The starting design is a 74-residue minibinder with three helices, set against a UDP-glucuronosyltransferase from the moth Operophtera brumata. The structures and binding effects described here are all predictions, and nothing has been measured.

Target sequence: MFLSLLQDLKTFLDKSKYGVIYISFGTNAIPSQLPPEKIQMFVKVFSQLPYDVVWKWDKDELPGRTENIRLSKWLPQSDLLRHSKIKLFITQGGLQSTDEAINAGVPLLAVPLLGDQWYNAEKYVRYTIGKKVEMGTLKEVELKSAIESIIGDERYLSCIVSIFSYSVNKE

Starting binder: PEELEREFSRVMDQGMRYFRRRGNQDMVDFVRSVKRILIRALRDAAERGDERRLRKVKRLIREAMEIMRAKLRQ

Structure prediction before any mutation:
């Protein structure tokens, strides 16, 4: 039962043609309680992109969800991020999630929600390991543009080398 | 692109040995991943005849090699 859920996740990742976006707002946020218009903006943008999406989500349903969006309440985040099909991690910018993405070589898009998450997001931009957006003012065009600029072949490879530089120099 | 790939592989393999000797398996795995990602990109650009992308990937590979070489000199 638990192993079959992991196998279903692996199958979803393996069959993705253009890669997978992983999105999680961490354990302190209940994503279904975020403003519905913002959640629906993410759903709409994801439906317009060629990528598949794995979204850490607290309910069984998400109105407007398209077939490329897989919801899950429980995810092995560290192992998931190491899967070669994961091209982007959309996160609130928590320290643990940031470290996991860096170690896996996955570029970041920060959507800070609380506290020190804004400081962590500035790190993404400063070290060219990702981008940040502001939830309160975020529009569809800005979100889509941010995702495409990170995942595009040129940006993705540049992000990987930037993450490599950061990681090698830190050690 | 074959000569650059061989040189890059040699440097990144040296990097993996460096971190392995220090017990840092996470960095060994990461160096291996970066090596695989960039070599795949190099081969794909060469197969497609995409000269602009090939130049970009070559530049990134040289940058990654210099990052690793600088570390190994410390």
């Amino acid at each position: 039962m638990f192993l079959s859920l992991l196998q279903d996740l692996k199958t979803f990742l393996d069959k993705s043609k253009y890669g997978v976006i992983y999105i999680s707002f961490g354990t302190n946020a209940i994503p279904s309680q975020l403003p519905p218009e913002k959640i629906q903006m993410f759903v709409k943008v994801f439906s317009q992109l060629p990528y598949d999406v794995v979204w850490k989500w607290d309910k069984d349903e998400l109105p407007g969800r398209t077939e490329n969006i897989r919801l899950s309440k429980w995810l092995p985040q560290s192992d998931l991020l190491r899967h070669s099909k994961i091209k982007l991690f959309i996160t609130q910018g928590g320290l643990q999630s940031t470290d996991e993405a860096i170690n896996a070589g996955v570029p970041l898009l920060a959507v800070p929600l609380l506290g020190d998450q804004w400081y962590n997001a500035e790190k993404y931009v400063r070290y060219t390991i990702g981008k940040k957006v502001e939830m309160g003012t975020l529009k569809e065009v800005e979100l889509k543009s941010a995702i495409e600029s990170i995942i595009g072949d040129e940006r993705y490879l540049s992000c990987i080398v930037s993450i490599f530089s950061y990681s090698v120099n830190k050690e | 692109p074959e000569e650059l790939e061989r040189e890059f592989s040699r440097v990144m393999d040296q990097g993996m040995r460096y971190f392995r000797r220090r017990g840092n398996q996470d960095m060994v795995d990461f160096v291996r991943s970066v090596k695989r990602i960039l070599i795949r990109a190099l081969r794909d650009a060469a197969e497609r005849g995409d000269e602009r992308r090939l130049r970009k990937v070559k530049r990134l590979i040289r940058e990654a090699m210099e990052i690793m070489r600088a570390k190994l000199r410390q």

The binder lies mainly along the target helix running from Leu157 to Val168. Binder residues Met12 in helix 1, Phe30 and Val34 in helix 2, and Ala64, Ile67 and Met68 in helix 3 surround the target's Phe164. Each trial makes one mutation in the baseline, the best design so far.

## Trial 1: Arg36Asn

Arg36Asn, in helix 2, comes out far ahead in the prediction and joins the baseline. The arginine has no lasting contact, whereas asparagine hydrogen-bonds to the target backbone at Ile102 and Asn103. A shorter polar side chain seems to fit better here. The binder's Arg32 also gains the target's Asp99 and Ile102, and Phe30 gains Tyr127, although Lys56 loses its salt bridge to Glu154.

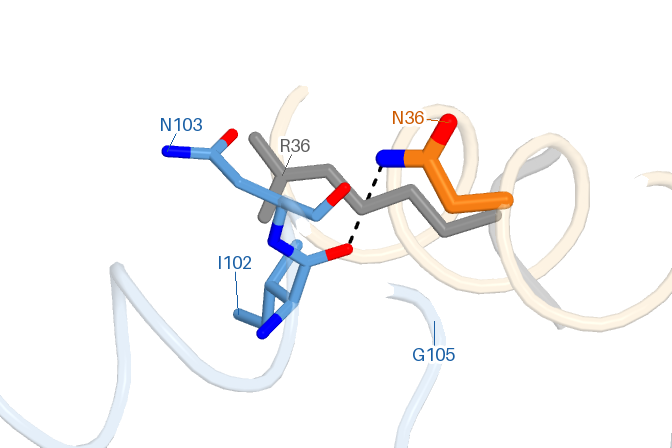
Arg36Asn near Ile102, Asn103 and Gly105, with the old side chain gray, the new one orange and target residues blue. Throughout, dashed lines are the polar contacts of just the one model drawn; the text follows the consensus of the predictions, so the two can differ.

## Trial 2: Leu38Phe

Leu38Phe leaves the prediction essentially unchanged. This helix 2 leucine only grazes the target's Leu157 and Val161, while phenylalanine rests against both and against Ile160. The added hydrophobic contact brings no clear benefit, so leucine stays.

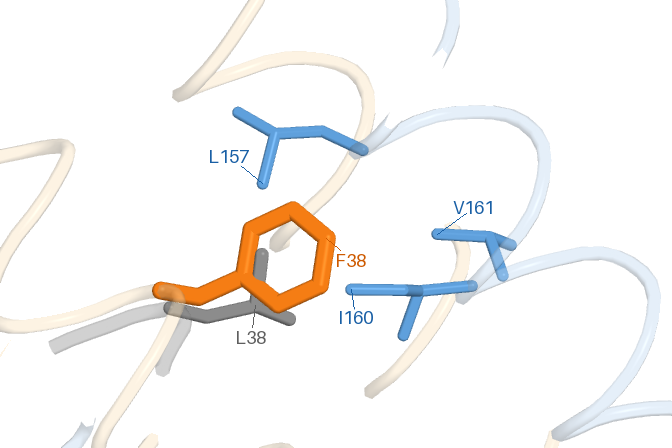
Leu38Phe beside target residues Leu157, Ile160 and Val161.

## Trial 3: Asp44Glu

The predicted effect of Asp44Glu, in helix 2, is negative, and aspartate is kept. Both acids form a salt bridge with the target's Lys87. The binder's Arg40 loses touch with the target's Val106, but the contacts offer no firm explanation.

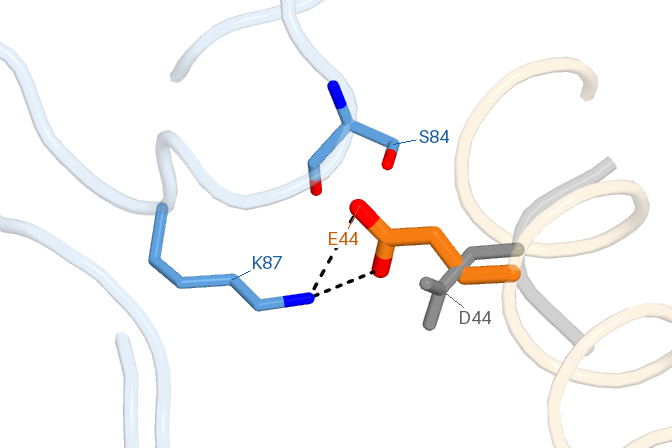
Asp44Glu with the target's Ser84 and Lys87.

## Trial 4: Arg40Ala

Arg40Ala falls far behind in the prediction and is dropped. From helix 2, arginine lies against the target's Gly105 and Val106 and hydrogen-bonds to the backbone of Leu81, His83, Ile86 and Ala104. Alanine keeps none of this, and the binder settles in a different position, which suggests that the arginine anchors it.

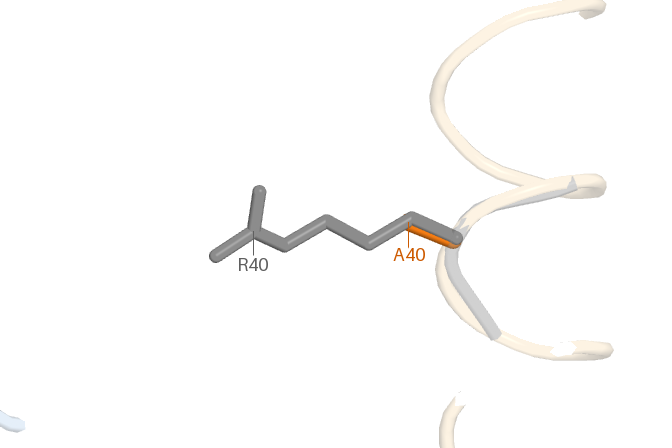
Arg40Ala, with the old binder overlaid on the new pose.

## Trial 5: Ser33Ala

Ser33Ala has a neutral predicted effect and is not adopted. Either residue at this helix 2 position sits against the target's Ile102 and Ile129, so the serine hydroxyl appears dispensable in this baseline.

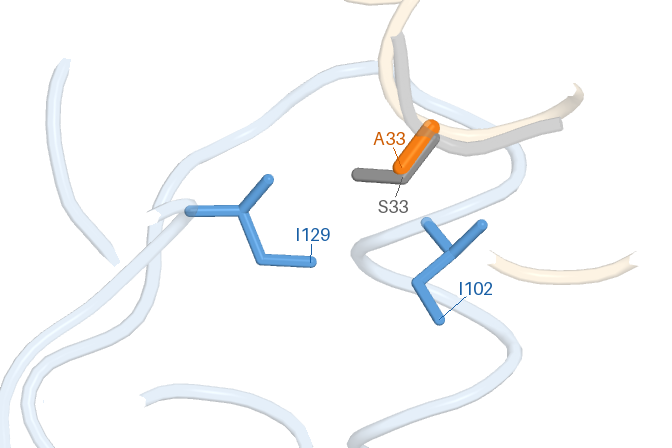
Ser33Ala next to the target's Ile102 and Ile129.

## Trial 6: Asp26Glu

With Asp26Glu, early in helix 2, the prediction stays level and the baseline stands. The longer acid trades a salt bridge with the target's Lys123 for one with Arg126, while still touching Tyr127. It looks like an even exchange.

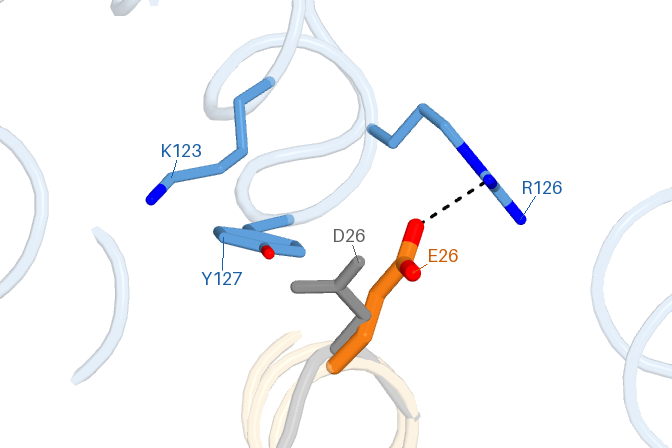
Asp26Glu among target residues Lys123, Arg126 and Tyr127.

## Trial 7: Ser33Met

Ser33Met comes out about even in the prediction, so serine remains. Methionine meets the same target residues, Ile102 and Ile129, without finding new partners. Arg40 on the binder again loses the target's Val106, so that loss alone is unlikely to explain the Asp44Glu result.

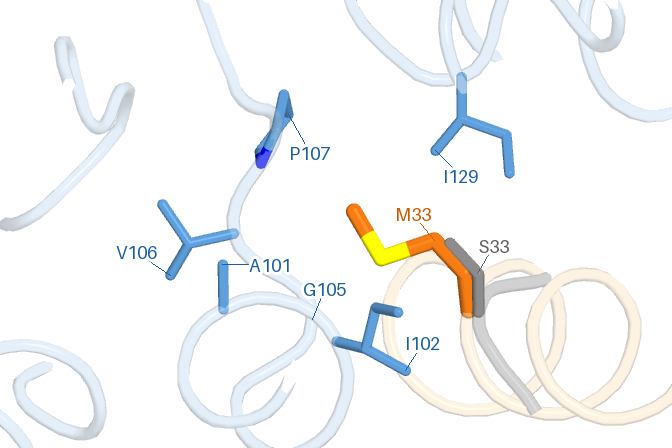
Ser33Met with nearby target residues, including Ile102, Val106 and Ile129.

## Trial 8: Phe30Arg

Phe30Arg, in helix 2, makes no real difference to the prediction and is set aside. Phenylalanine touches the target's Tyr127, Ile129, Ile163, Phe164 and Ser167. Arginine keeps Tyr127 and Ser167, and hydrogen-bonds to Ser167 and the Arg126 backbone. Those polar contacts may make up for the lost hydrophobic ones.

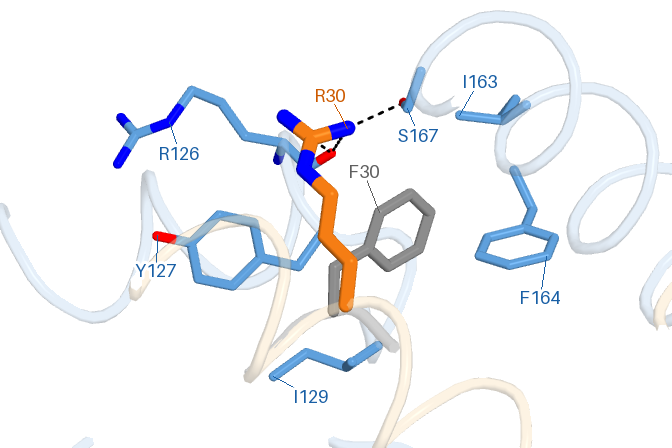
Phe30Arg with the target's Arg126, Tyr127, Ile129, Ile163, Phe164 and Ser167.

## Trial 9: Lys71Gln

The prediction is indifferent to Lys71Gln, and lysine stays. Near the end of helix 3, glutamine still leans on the target's Val168 but gives up lysine's hydrogen bonds to the backbone of Val168 and Glu171. Those bonds apparently contribute little.

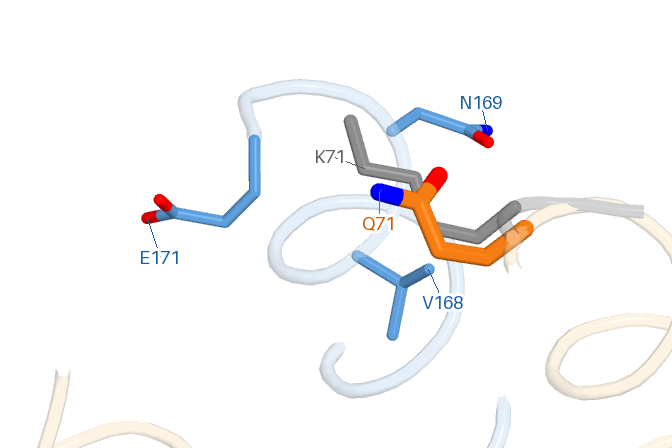
Lys71Gln near the target's Val168, Asn169 and Glu171.

## Trial 10: Val34Met

Val34Met finishes level with the baseline in the prediction and goes no further. Both side chains reach from helix 2 to the target's Ile160 and Phe164. Neighbouring contacts rearrange, with the binder's Met27 replacing Met12 against Phe164, for no evident net gain.

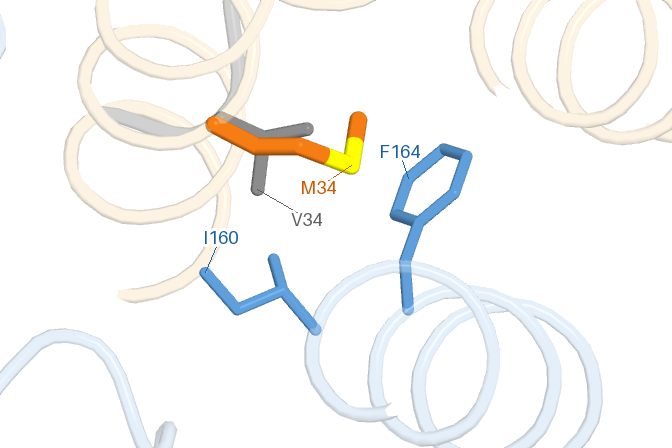
Val34Met against the target's Ile160 and Phe164.

## Trial 11: Asn36His

For Asn36His the predicted effect is neutral, leaving asparagine in place. Histidine keeps the hydrogen bond to the target's Asn103 backbone and touches Ile102 without bonding to it. Both residues are polar and shorter than the original arginine, which may be what this site needs.

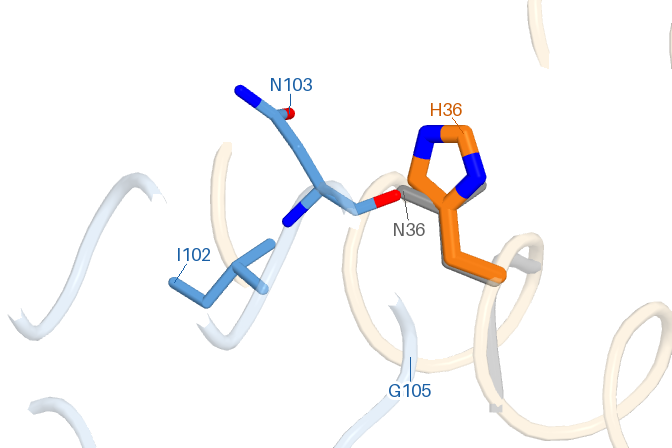
Asn36His beside the target's Ile102, Asn103 and Gly105.

## Trial 12: Arg52Phe

Arg52Phe, in helix 3, neither gains nor loses ground in the prediction and is not kept. Arginine merely brushes the target's Glu154, and phenylalanine finds no stable partner, as might be expected at the fringe of the interface.

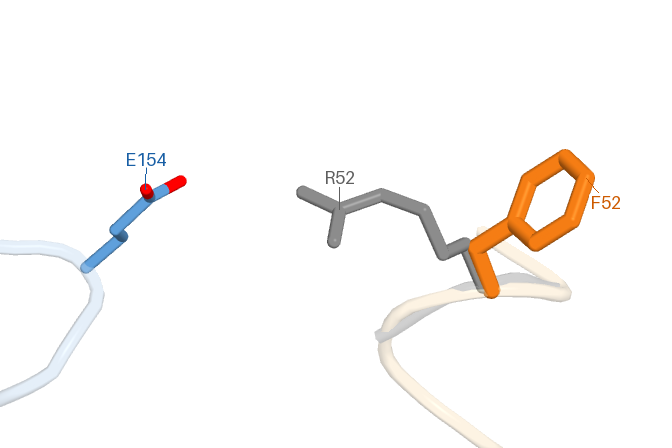
Arg52Phe with the target's Glu154.

## Trial 13: Arg32Leu

The prediction holds steady with Arg32Leu, so the baseline does too. Leucine preserves this helix 2 position's contact with the target's Ile102 but loses the salt bridge to Asp99 and the hydrogen bond to Asn103. Those polar links therefore seem optional.

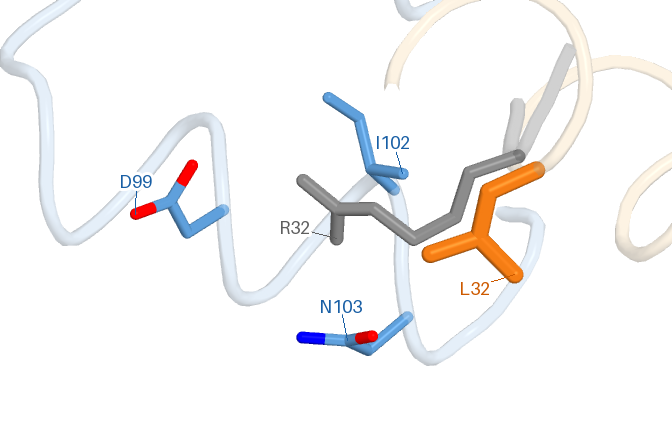
Arg32Leu near target residues Asp99, Ile102 and Asn103.

## Trial 14: Arg40Gln

Arg40Gln has a strongly negative predicted effect and is discarded. Like alanine, glutamine loses the whole network with the target backbone, and the binder moves. Polarity alone seems insufficient: the site probably needs arginine's reach and its guanidinium group, which can donate hydrogen bonds in different directions.

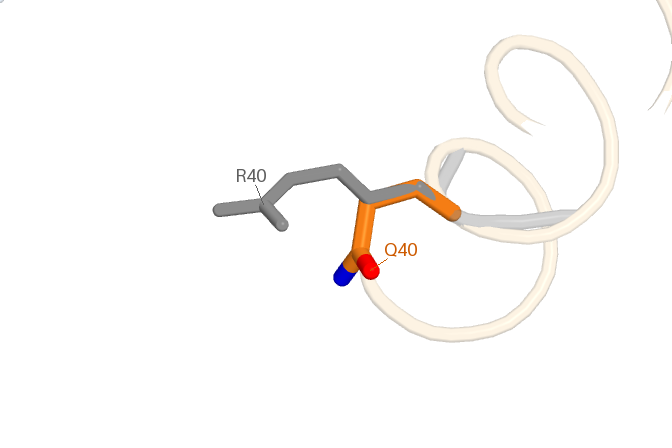
Arg40Gln, with the earlier binder superimposed on the new pose.

## Trial 15: Asp29Met

The predicted effect of Asp29Met, in helix 2, is positive, and it joins Arg36Asn in the baseline. Aspartate forms a salt bridge with the target's Lys123, whereas methionine lies against Ile102 and Tyr127. Covering these largely nonpolar side chains is plausibly worth more than the charge pair.

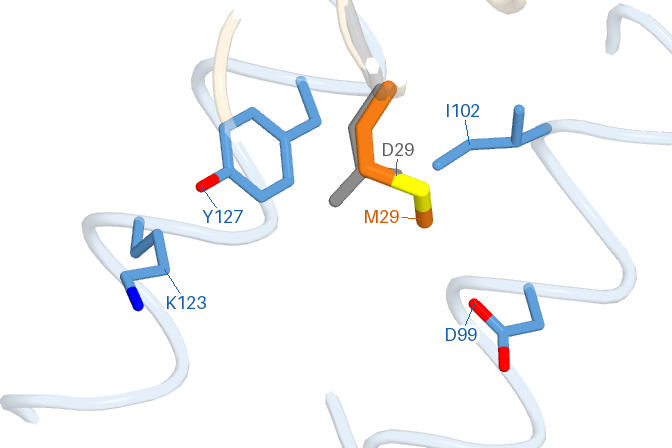
Asp29Met with the target's Asp99, Ile102, Lys123 and Tyr127.

## Trial 16: Met29His

Met29His comes out far behind in the prediction, and methionine is retained. Histidine still touches the target's Tyr127 but loses Ile102. As with aspartate, a more polar side chain seems unable to span the two as flexible, hydrophobic methionine does.

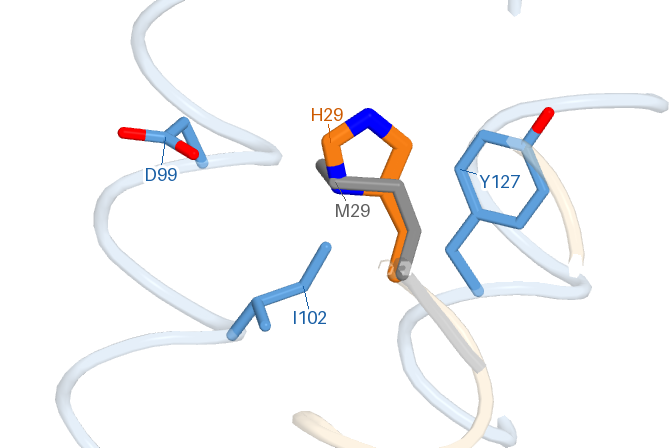
Met29His near the target's Asp99, Ile102 and Tyr127.

## Trial 17: Ser33Gln

For Ser33Gln the predicted effect is sharply negative, so serine stays. In the baseline with Met29, serine touches the target's Ile102 and hydrogen-bonds to the Tyr127 backbone, and glutamine keeps only the Ile102 contact. The lost bond may matter, or a long polar side chain may sit poorly here. Alanine and methionine were tolerated in the earlier baseline, so the cause remains uncertain.

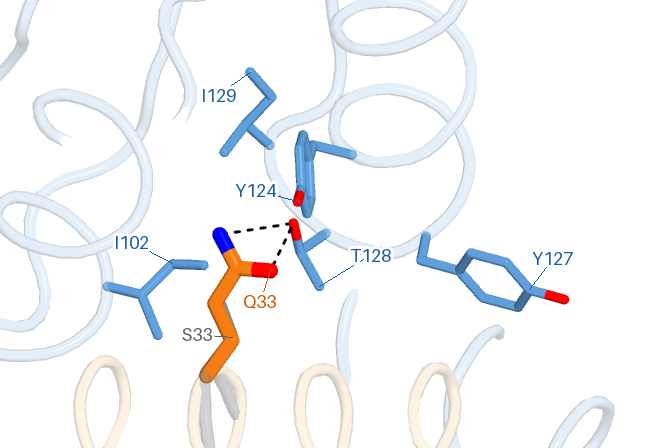
Ser33Gln among the target's Ile102, Tyr124, Tyr127, Thr128 and Ile129.

## The final design and what the target wants

The best design carries Arg36Asn and Asp29Met. It comes out far ahead of the start in the prediction, and its interface is modelled with confidence.

Final binder: PEELEREFSRVMDQGMRYFRRRGNQDMVMFVRSVKNILIRALRDAAERGDERRLRKVKRLIREAMEIMRAKLRQ

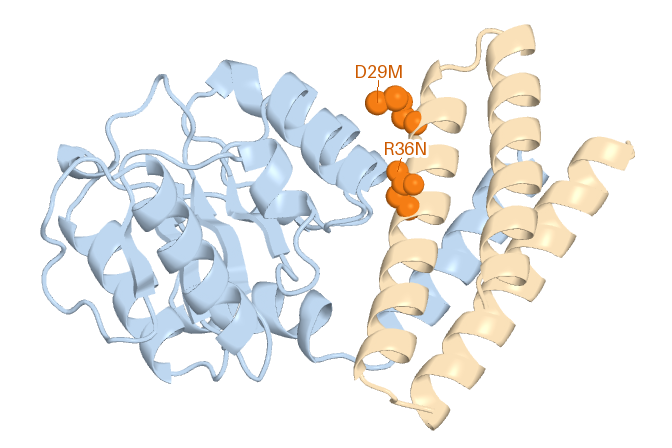
The final complex, with the target pale blue, the binder pale orange and the mutated side chains as orange spheres.

The predictions favor a binder whose helix 2 grips the target's backbone. That means arginine at binder position 40, reaching Leu81, His83, Ile86 and Ala104, and asparagine or histidine at 36, bonding to Asn103. They also favor methionine at 29, spanning the target's Ile102 and Tyr127, with serine at 33 and aspartate at 44, the latter paired with the target's Lys87.

Hydrophobic binder residues cover the target's Leu157, Ile160, Val161 and Phe164 in the final model, but larger side chains at 34 or 38 bring no predicted gain. Binder positions 26, 30, 32, 52 and 71 each tolerate the one substitution tried.

The predictions argue against alanine or glutamine at binder position 40, histidine or aspartate at 29, glutamine at 33, arginine at 36 and glutamate at 44.